User: An arginine on the target, a bacterial cysteine hydrolase, reaches out to hydrogen-bond with the backbone of a loop in this 89-residue minibinder.

The target sequence: MISIQSRGDRIYEFSPAATALLVIDFQKEFFMEGIGECLDEMRSILPRVSKLINLVRDLRCKVIHTRESYKPDLSDVNSYRKSLDYVGKSGPLGRFCIVGEPGHEFVEEVQPLPDETVIDKASFGAFYNTSLDDLLRRDGIDHIIICGITTQCCVHSTLREAVDRGYWCLTVADCCAASDFGMHDAALNLIAGEGHLFGWVTDLRDIERSISSFTNT

The starting binder: MSSEKDLREFKIELLKAAYLYLRDGGDPDSTSDQIIRNLVEIAREIVEENDFNVSESELKTNVRRAYSLLTGYDDPDSELDEILEVFLR

Here is the predicted structure of the unmutated complex.
């Protein structure tokens, strides 16, 4: 068991063999110029995310990547999502969130290995109508470490889905980002603030410290 | 003075103070939560000493933002001006 210090002086404990890292939505199209004024801030997490992924790989935890993904014919886009008028819009990296377009590919800093699962989701949360829960149960996973973008949207939605399914969740705050830091911070405060009903929140530093201690014993 | 001017001046002083705090290497055994608590106290001193009109909520959010930016760059010593420009946006 590895113990990680988290917000509120709470300790998150996990076994690498029963733990997966979820790496949420590091698609090129979400890091394009013109997406928001805080793009530099979102990009600033990429070295930390890369480091987190490598630490988890060294521990032999499962690593699972997600993408927001829709078919070219939009047959998998529900009527509400169509009304929001963003799916499939033309842009410099192709049609937005469409499988097969250049913008749907992962950023250079966050590339899956061949043996790491990729979940293409037609949803904000990663569990809804995907194989994620079945894959995690099959592999004996009951602990989830979460990072990705955006903090208040796909990360938070996935976190809530995971908690309702009984997973022990750790959100890595400085490996999450949004185009609005206030929204990012508010989402993390909700996760940490409900008497920790929604799991644990930590930063990369605390994970690094814990792994260093574990490997030295 | 408007709160916008105070907030901008506060953020400049905060980033400088947070940079020095992190560079001078607080206890390497400190958790991020302990570091943030210490930075919040430093930020409160900045507000008090300068009589800035900055709410406690704005103070805490900007402490976490400064921490995230300063720890996200490989060489904050050489990139501090860039980090400040990002922080002030």
């Amino acid at each position: 068991m590895i113990s990680i210090q988290s917000r509120g002086d709470r300790i998150y404990e996990f076994s690498p063999a029963a733990t997966a890292l979820l790496v949420i939505d590091f698609q090129k199209e979400f890091f394009m110029e013109g997406i928001g004024e805080c793009l530099d801030e979102m990009r600033s997490i990429l070295p930390r995310v890369s480091k987190l992924i490598n630490l988890v790989r060294d521990l032999r935890c499962k690593v699972i990547h997600t993408r927001e993904s829709y078919k070219p014919d939009l047959s998998d886009v529900n009527s509400y999502r169509k009304s929001l008028d963003y799916v499939g819009k033309s842009g410099p990296l192709g049609r937005f969130c469409i499988v097969g377009e250049p913008g749907h590919e992962f950023v250079e800093e966050v590339q899956p290995l061949p043996d790491e699962t990729v979940i293409d989701k037609a949803s904000f949360g990663a569990f809804y109508n995907t194989s994620l829960d079945d894959l995690l149960r099959r592999d004996g996973i009951d602990h989830i470490i979460i990072c990705g973008i955006t903090t208040q949207c796909c990360v938070h939605s996935t976190l809530r889905e995971a908690v309702d399914r009984g997973y022990w969740c750790l959100t890595v705050a400085d490996c999450c980002a949004a185009s609005d830091f206030g929204m990012h911070d508010a989402a993390l405060n909700l996760i940490a603030g409900e008497g920790h009903l929604f799991g644990w929140v930590t930063d990369l530093r605390d994970i690094e410290r814990s792994i260093s201690s574990f490997t030295n014993t | 003075m408007s709160s916008e001017k105070d907030l901008r001046e506060f953020k400049i002083e905060l980033l400088k103070a947070a940079y020095l705090y992190l560079r001078d290497g607080g206890d390497p055994d400190s958790t991020s939560d302990q570091i943030i608590r210490n930075l919040v106290e430093i930020a409160r001193e900045i507000v008090e000493e300068n009589d800035f009109n900055v709410s406690e909520s704005e103070l805490k959010t900007n402490v976490r933002r400064a921490y995230s930016l300063l720890t996200g760059y490989d060489d904050p010593d050489s990139e501090l001006d860039e980090i400040l420009e990002v922080f002030l946006r």

How should I read the results?

Expert: Structures and binding effects alike are computed, not measured, and may be mistaken. Each mutant is compared with the parent sequence, the best design so far. Edited residues are the binder's, and the partners they touch are the target's.

User: Val86, in the fourth helix, rests against Asp40. Evaluate p.Val86Ile against the parent sequence.

Expert: It probably matches the parent, which stays. Isoleucine also reaches Glu41, but extra hydrocarbon beside two acids apparently adds little.

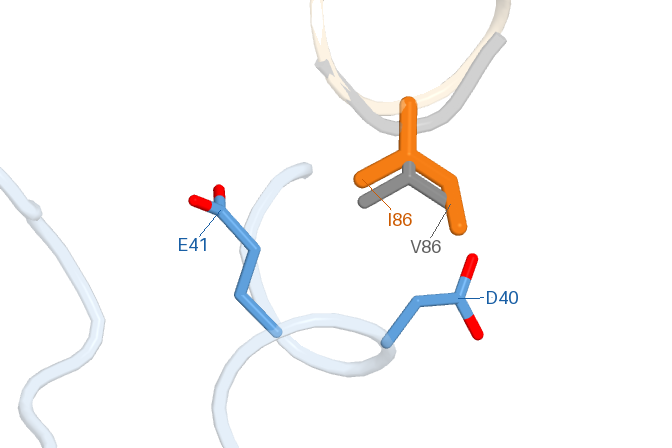
The p.Val86Ile edit beside Asp40 and Glu41, with the old side chain gray, the new one orange and target residues blue. Each close-up shows one of several predicted models, with close polar atoms joined by dashes; some don't hold up in repeat predictions, and the text doesn't count them.

User: In the loop, Pro28 bonds to Arg205 through its backbone and Thr31 touches Gln5. Determine whether binding rises after p.Pro28Val + p.Thr31Ile.

Expert: No, predicted binding falls sharply, leaving no reliable binding geometry. Losing proline's rigidity and threonine's hydroxyl may unsettle the loop.

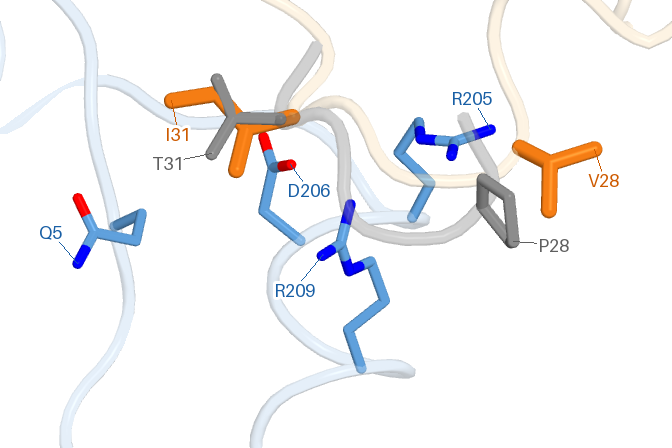
The p.Pro28Val + p.Thr31Ile edits near target Gln5 and Arg205.

User: The backbones of Asp29 and Ser30 bond to Arg209 and Arg205, respectively. Arg37 pairs with Asp9, and Arg65 pairs with Glu41 while touching Phe181. Your verdict on p.Asp29His + p.Ser30Arg + p.Arg37Gln + p.Arg65Lys?

Expert: A major predicted hindrance, with no dependable placement on the target. A more positive loop might repel the target's arginines, though any of these edits could contribute.

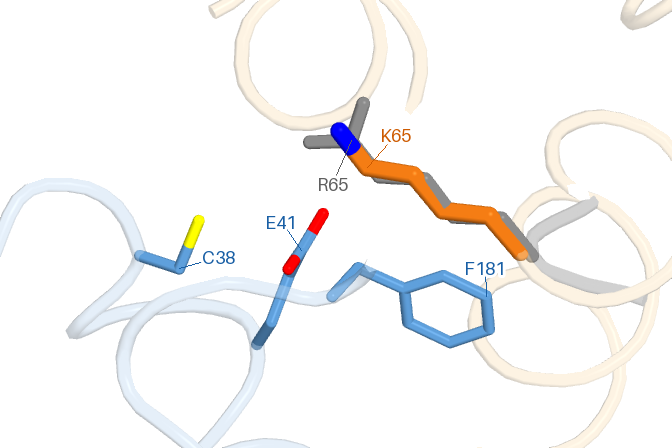
The p.Arg65Lys edit near target Glu41 and Phe181.

User: In the third helix, Arg64 touches Phe181 near Arg7, and Ser68 hydrogen-bonds to Arg48. With Asp29 and Arg65 as before, evaluate p.Asp29Val + p.Arg64His + p.Arg65Glu + p.Ser68Asp.

Expert: It probably underperforms by far, and its docking is uncertain. One plausible cause is that Glu65 puts a negative charge opposite the target's Glu41.

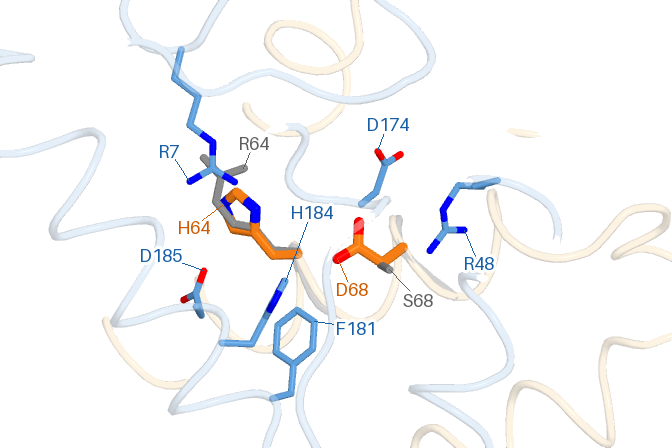
The p.Arg64His + p.Ser68Asp edits, overlaid on the parent's pose, near target Arg7, Arg48 and Phe181.

User: The binder's Val40, in the second helix, has no lasting partner, while Ser68 holds Arg48. Does binding rise after p.Val40Ile + p.Ser68Asp?

Expert: No, it is predicted to fall. Ile40 still has no partner, and Asp68 keeps only the backbone bond to Arg48. Binder Arg64 gains a salt bridge to Asp203, but Asp68 also lies near that acid, so repulsion may contribute.

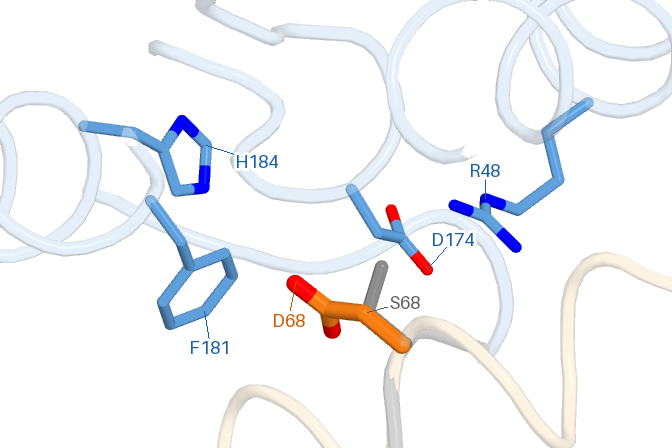
The p.Ser68Asp edit near target Arg48, Asp174 and Phe181.

User: Arg37, in the second helix, forms a salt bridge with Asp9. Is p.Arg37Lys a help, a hindrance or neither?

Expert: Neither, by prediction, so the parent stays. Lysine only grazes Asp9, while binder Arg64 picks up contact with Arg7. That salt bridge seems dispensable.

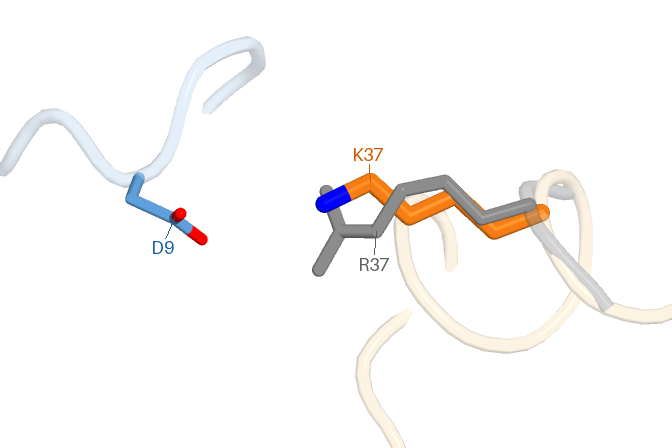
The p.Arg37Lys edit beside target Asp9.

User: In the loop, Gly26 has no steady partner and Asp29 bonds to Arg209 through its backbone. Evaluate p.Gly26Met + p.Asp29Glu.

Expert: It probably outperforms the parent, and both edits carry forward. Met26 lies against Arg205, and Glu29 keeps the backbone bond. Methionine may suit the hydrocarbon stem of arginine, although the credit cannot be divided between the edits.

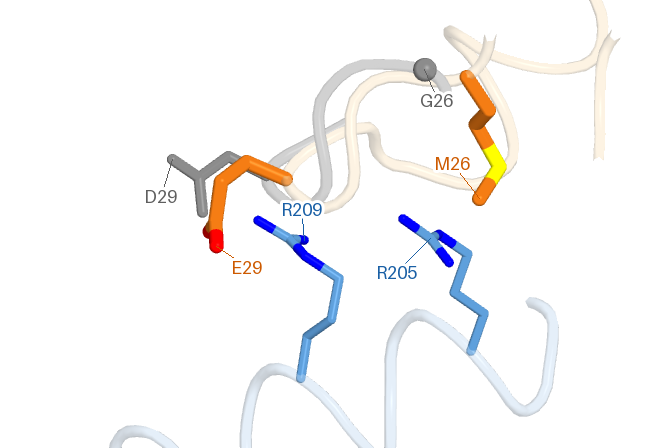
The p.Gly26Met + p.Asp29Glu edits beside target Arg205 and Arg209.

User: Thr61, in the third helix, touches Phe181 and hydrogen-bonds to Asp185. Determine whether binding rises after p.Thr61Lys.

Expert: No, predicted binding stays flat, and the parent keeps threonine. Lysine touches both partners but loses the hydrogen bond, and binder Arg64 leaves Phe181. A positive charge near Asp185 might offset those losses.

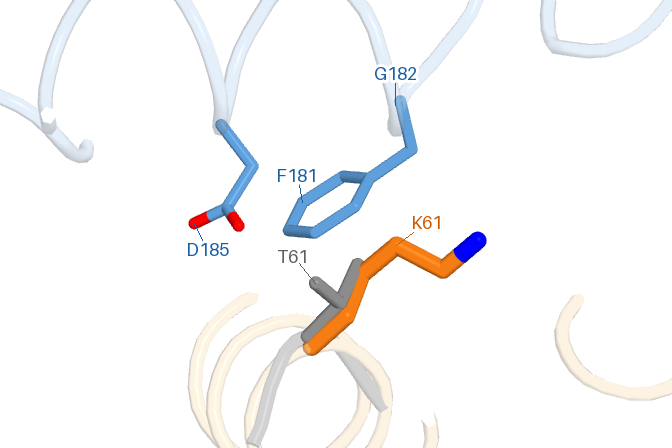
The p.Thr61Lys edit near target Phe181 and Asp185.

User: Glu29 holds Arg209, Arg37 now just brushes Asp9, Arg65 meets Glu41 and Phe181, and Tyr67 skims Asp203 and Arg205. What is your verdict on p.Glu29Gln + p.Arg37Ser + p.Arg65Lys + p.Tyr67Thr?

Expert: A predicted hindrance. Gln29 keeps the backbone bond and Lys65 keeps both partners, but Ser37 and Thr67 make no steady contact. Binder Ser32 also loses a hydrogen bond to Asp206. Several small losses may add up.

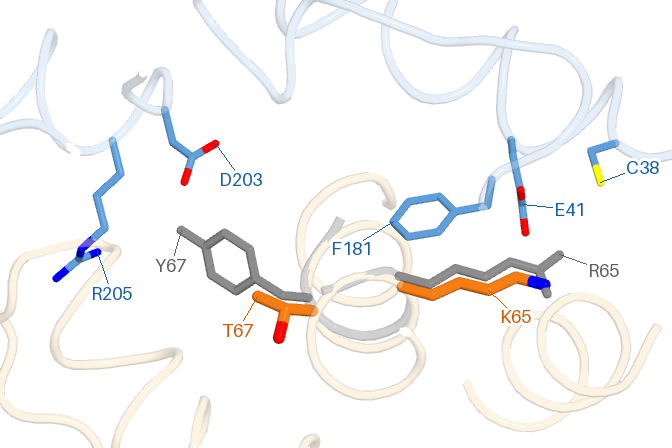
The p.Arg65Lys + p.Tyr67Thr edits near target Glu41, Phe181, Asp203 and Arg205.

User: Asp27 lightly touches Arg205, and the terminal Arg89 pairs with Asp40. With Glu29 and Arg65 as before, evaluate p.Asp27Leu + p.Glu29Arg + p.Arg65Lys + p.Arg89His.

Expert: It probably falls far short of the parent, and no trustworthy complex emerges. The loop loses two acids and gains a positive charge facing Arg205 and Arg209, which makes repulsion a suspect.

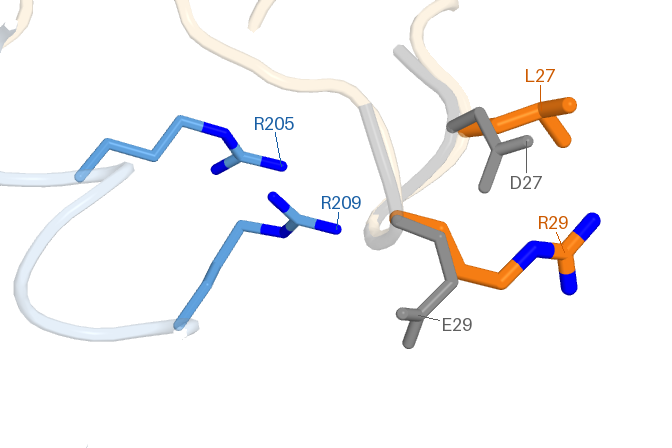
The p.Asp27Leu + p.Glu29Arg edits, overlaid on the parent's pose, near target Arg205 and Arg209.

User: Met26 and Pro28 meet Arg205, Arg64 touches Phe181, and Ser68 bonds to Arg48. Does binding rise after p.Met26Ala + p.Pro28Met + p.Arg64Val + p.Ser68Thr?

Expert: No, it drops steeply in the prediction. Ala26 loses Arg205, and Thr68 keeps only the backbone bond to Arg48. Met28 and Val64 retain their partners, and binder Asp27 and Asp33 even gain contacts, so contacts alone hardly explain so large a drop.

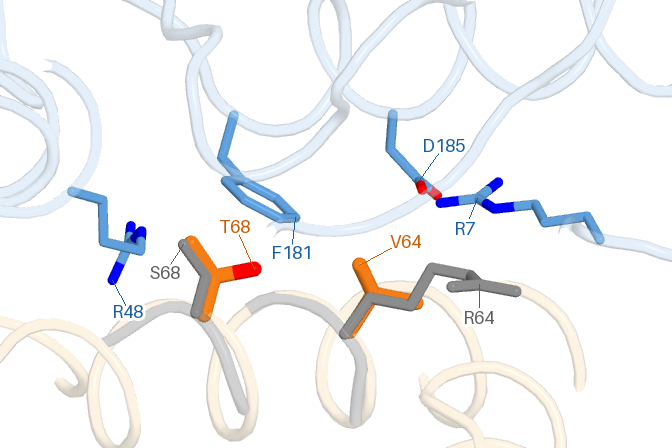
The p.Arg64Val + p.Ser68Thr edits near target Arg48, Phe181 and Asp185.

User: Ser68 bonds to Arg48 through both side chain and backbone. Would p.Ser68Phe help, hinder or do neither?

Expert: It is a predicted help and joins the parent sequence. The backbone bond survives, and the ring nestles against Glu41, Ile45, Asp174 and Phe181. Binder Arg64 gains a salt bridge to Asp185, while Arg65 loses its packing against Glu41. Filling a partly hydrophobic hollow seems worth more than serine's hydroxyl.

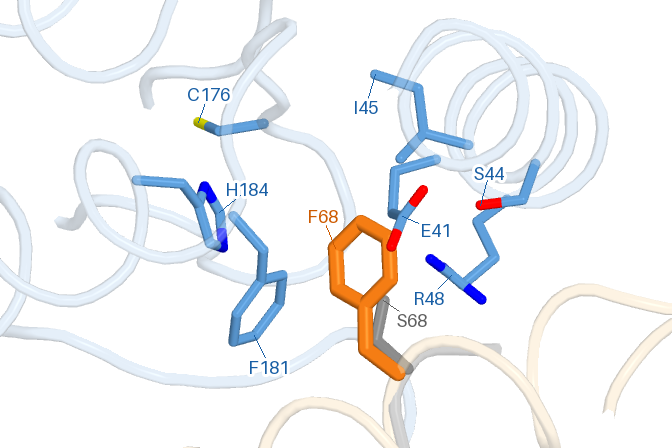
The p.Ser68Phe edit among target Glu41, Ile45, Arg48 and Phe181.

User: Pro28 holds Arg205, Ser32 bonds to Asp203 and Asp206, Phe68 fills that hollow, and Gly72 grazes Ser44, Pro47 and Arg48. Evaluate p.Pro28Gln + p.Ser32Arg + p.Phe68Trp + p.Gly72Gln.

Expert: It probably does much worse than the parent, without a credible docking position. Every replacement is larger, so crowding is plausible, but no single edit can be blamed.

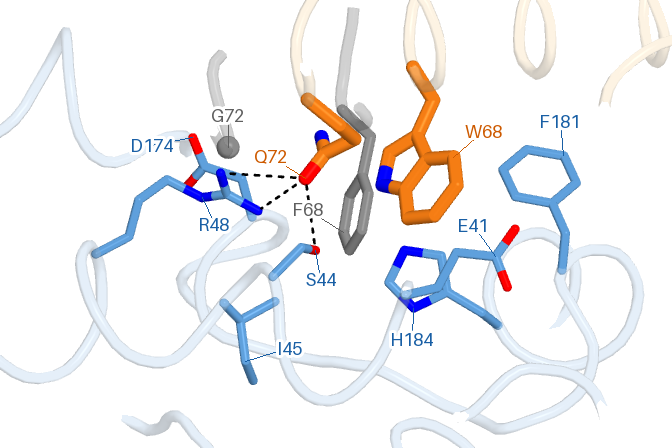
The p.Phe68Trp + p.Gly72Gln edits near target Ser44, Ile45, Arg48 and Phe181.

User: The binder's own Glu41, in its second helix, makes no steady target contact. Determine whether binding rises after p.Glu41Lys.

Expert: No, computed binding stays level, and the parent stands. Lysine finds no partner either, which probably explains why reversing the charge matters little.

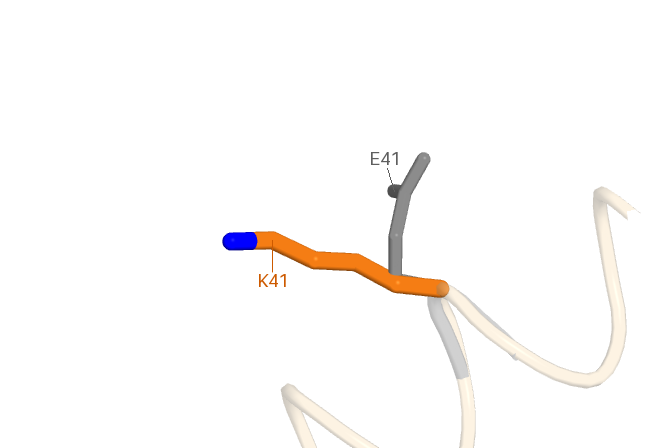
The p.Glu41Lys edit, with no target residue close enough to draw.

User: Binder Glu9 and Gly25, in the first helix, and Asp51, in a loop, have no regular partners. Gly72, in the third helix, skims Ser44, Pro47 and Arg48. Your verdict on p.Glu9Lys + p.Gly25Val + p.Asp51Gly + p.Gly72Ala?

Expert: A predicted help, and all four carry forward. Only Ala72 makes steady contact, against Ser44, while binder Thr71 loses a backbone bond to Arg48. Alanine may improve the fit and steady the helix, but the other edits could act through the fold.

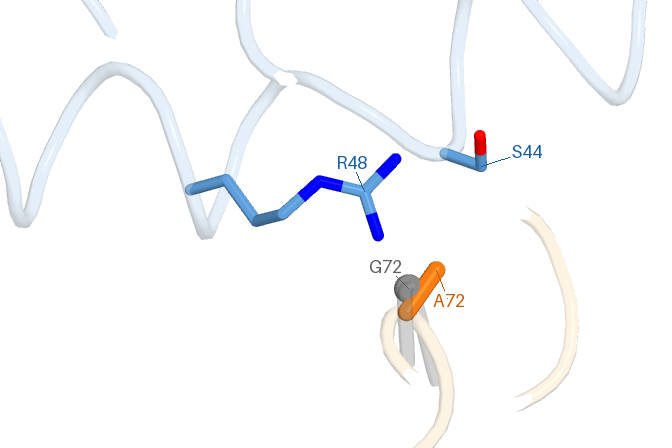
The p.Gly72Ala edit beside target Ser44 and Arg48.

User: Met26 lies on Arg205, Arg64 meets Phe181 and Asp185, Phe68 occupies the hollow, and Val86 touches Asp40. Evaluate p.Met26Asp + p.Arg64Glu + p.Phe68Ala + p.Val86Lys.

Expert: It probably underperforms badly, with no convincing bound arrangement. Alanine would vacate the hollow, and Glu64 would face the like-charged Asp185. Either could contribute.

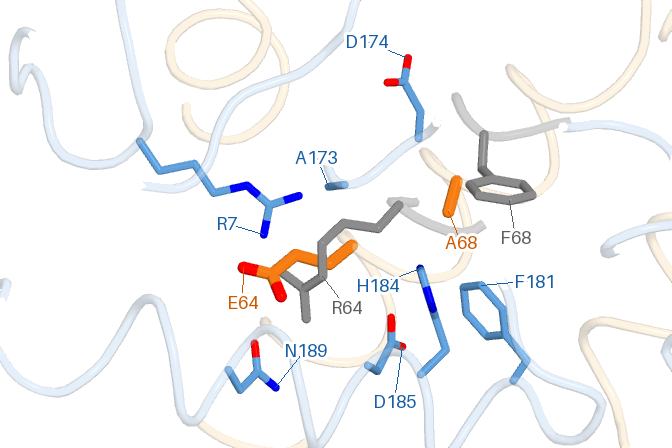
The p.Arg64Glu + p.Phe68Ala edits near target Asp174, Phe181 and Asp185.

User: Which design is best overall?

Expert: The one carrying p.Glu9Lys + p.Gly25Val + p.Gly26Met + p.Asp29Glu + p.Asp51Gly + p.Ser68Phe + p.Gly72Ala. Its modelled interface is confident, and it is predicted to bind far better than the start.

Its sequence: MSSEKDLRKFKIELLKAAYLYLRDVMDPESTSDQIIRNLVEIAREIVEENGFNVSESELKTNVRRAYFLLTAYDDPDSELDEILEVFLR

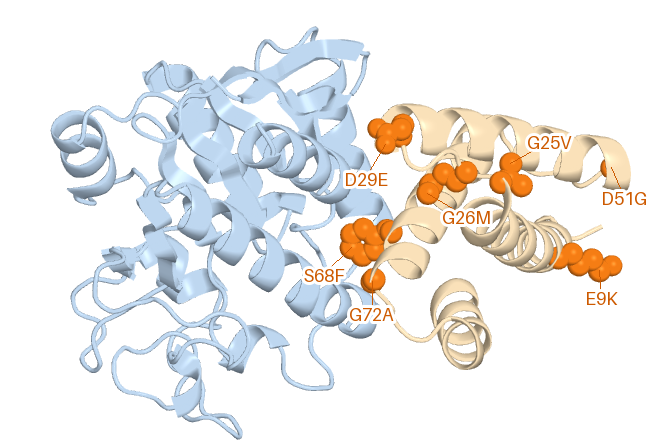
The final complex, with the target pale blue, the binder pale orange and side chains that differ from the start as orange spheres.

User: What does this target want from a binder?

Expert: The predictions most clearly favor phenylalanine at binder position 68, against the target's Ile45 and Phe181. Around it, the best design places a small Ala72 on Ser44, Thr61 and Arg64 toward Asp185, and a positive side chain at 65 toward Glu41.

At the other patch, they favor a loop that offers backbone bonds to the target's Arg205 and Arg209. Met26 supplies packing, Pro28 probably supplies shape, and Glu29 forms a salt bridge with Arg209 in the final model. Just beyond, the small, polar Ser32 bonds to Asp203 and Asp206.

Binder positions 37, 41, 61 and 86 tolerate the single edits tried. The predictions argue against positive charge in the loop, acids at 64, 65 or 68, replacing Pro28, and added bulk at 32, 68 and 72, though these warnings all come from combined edits.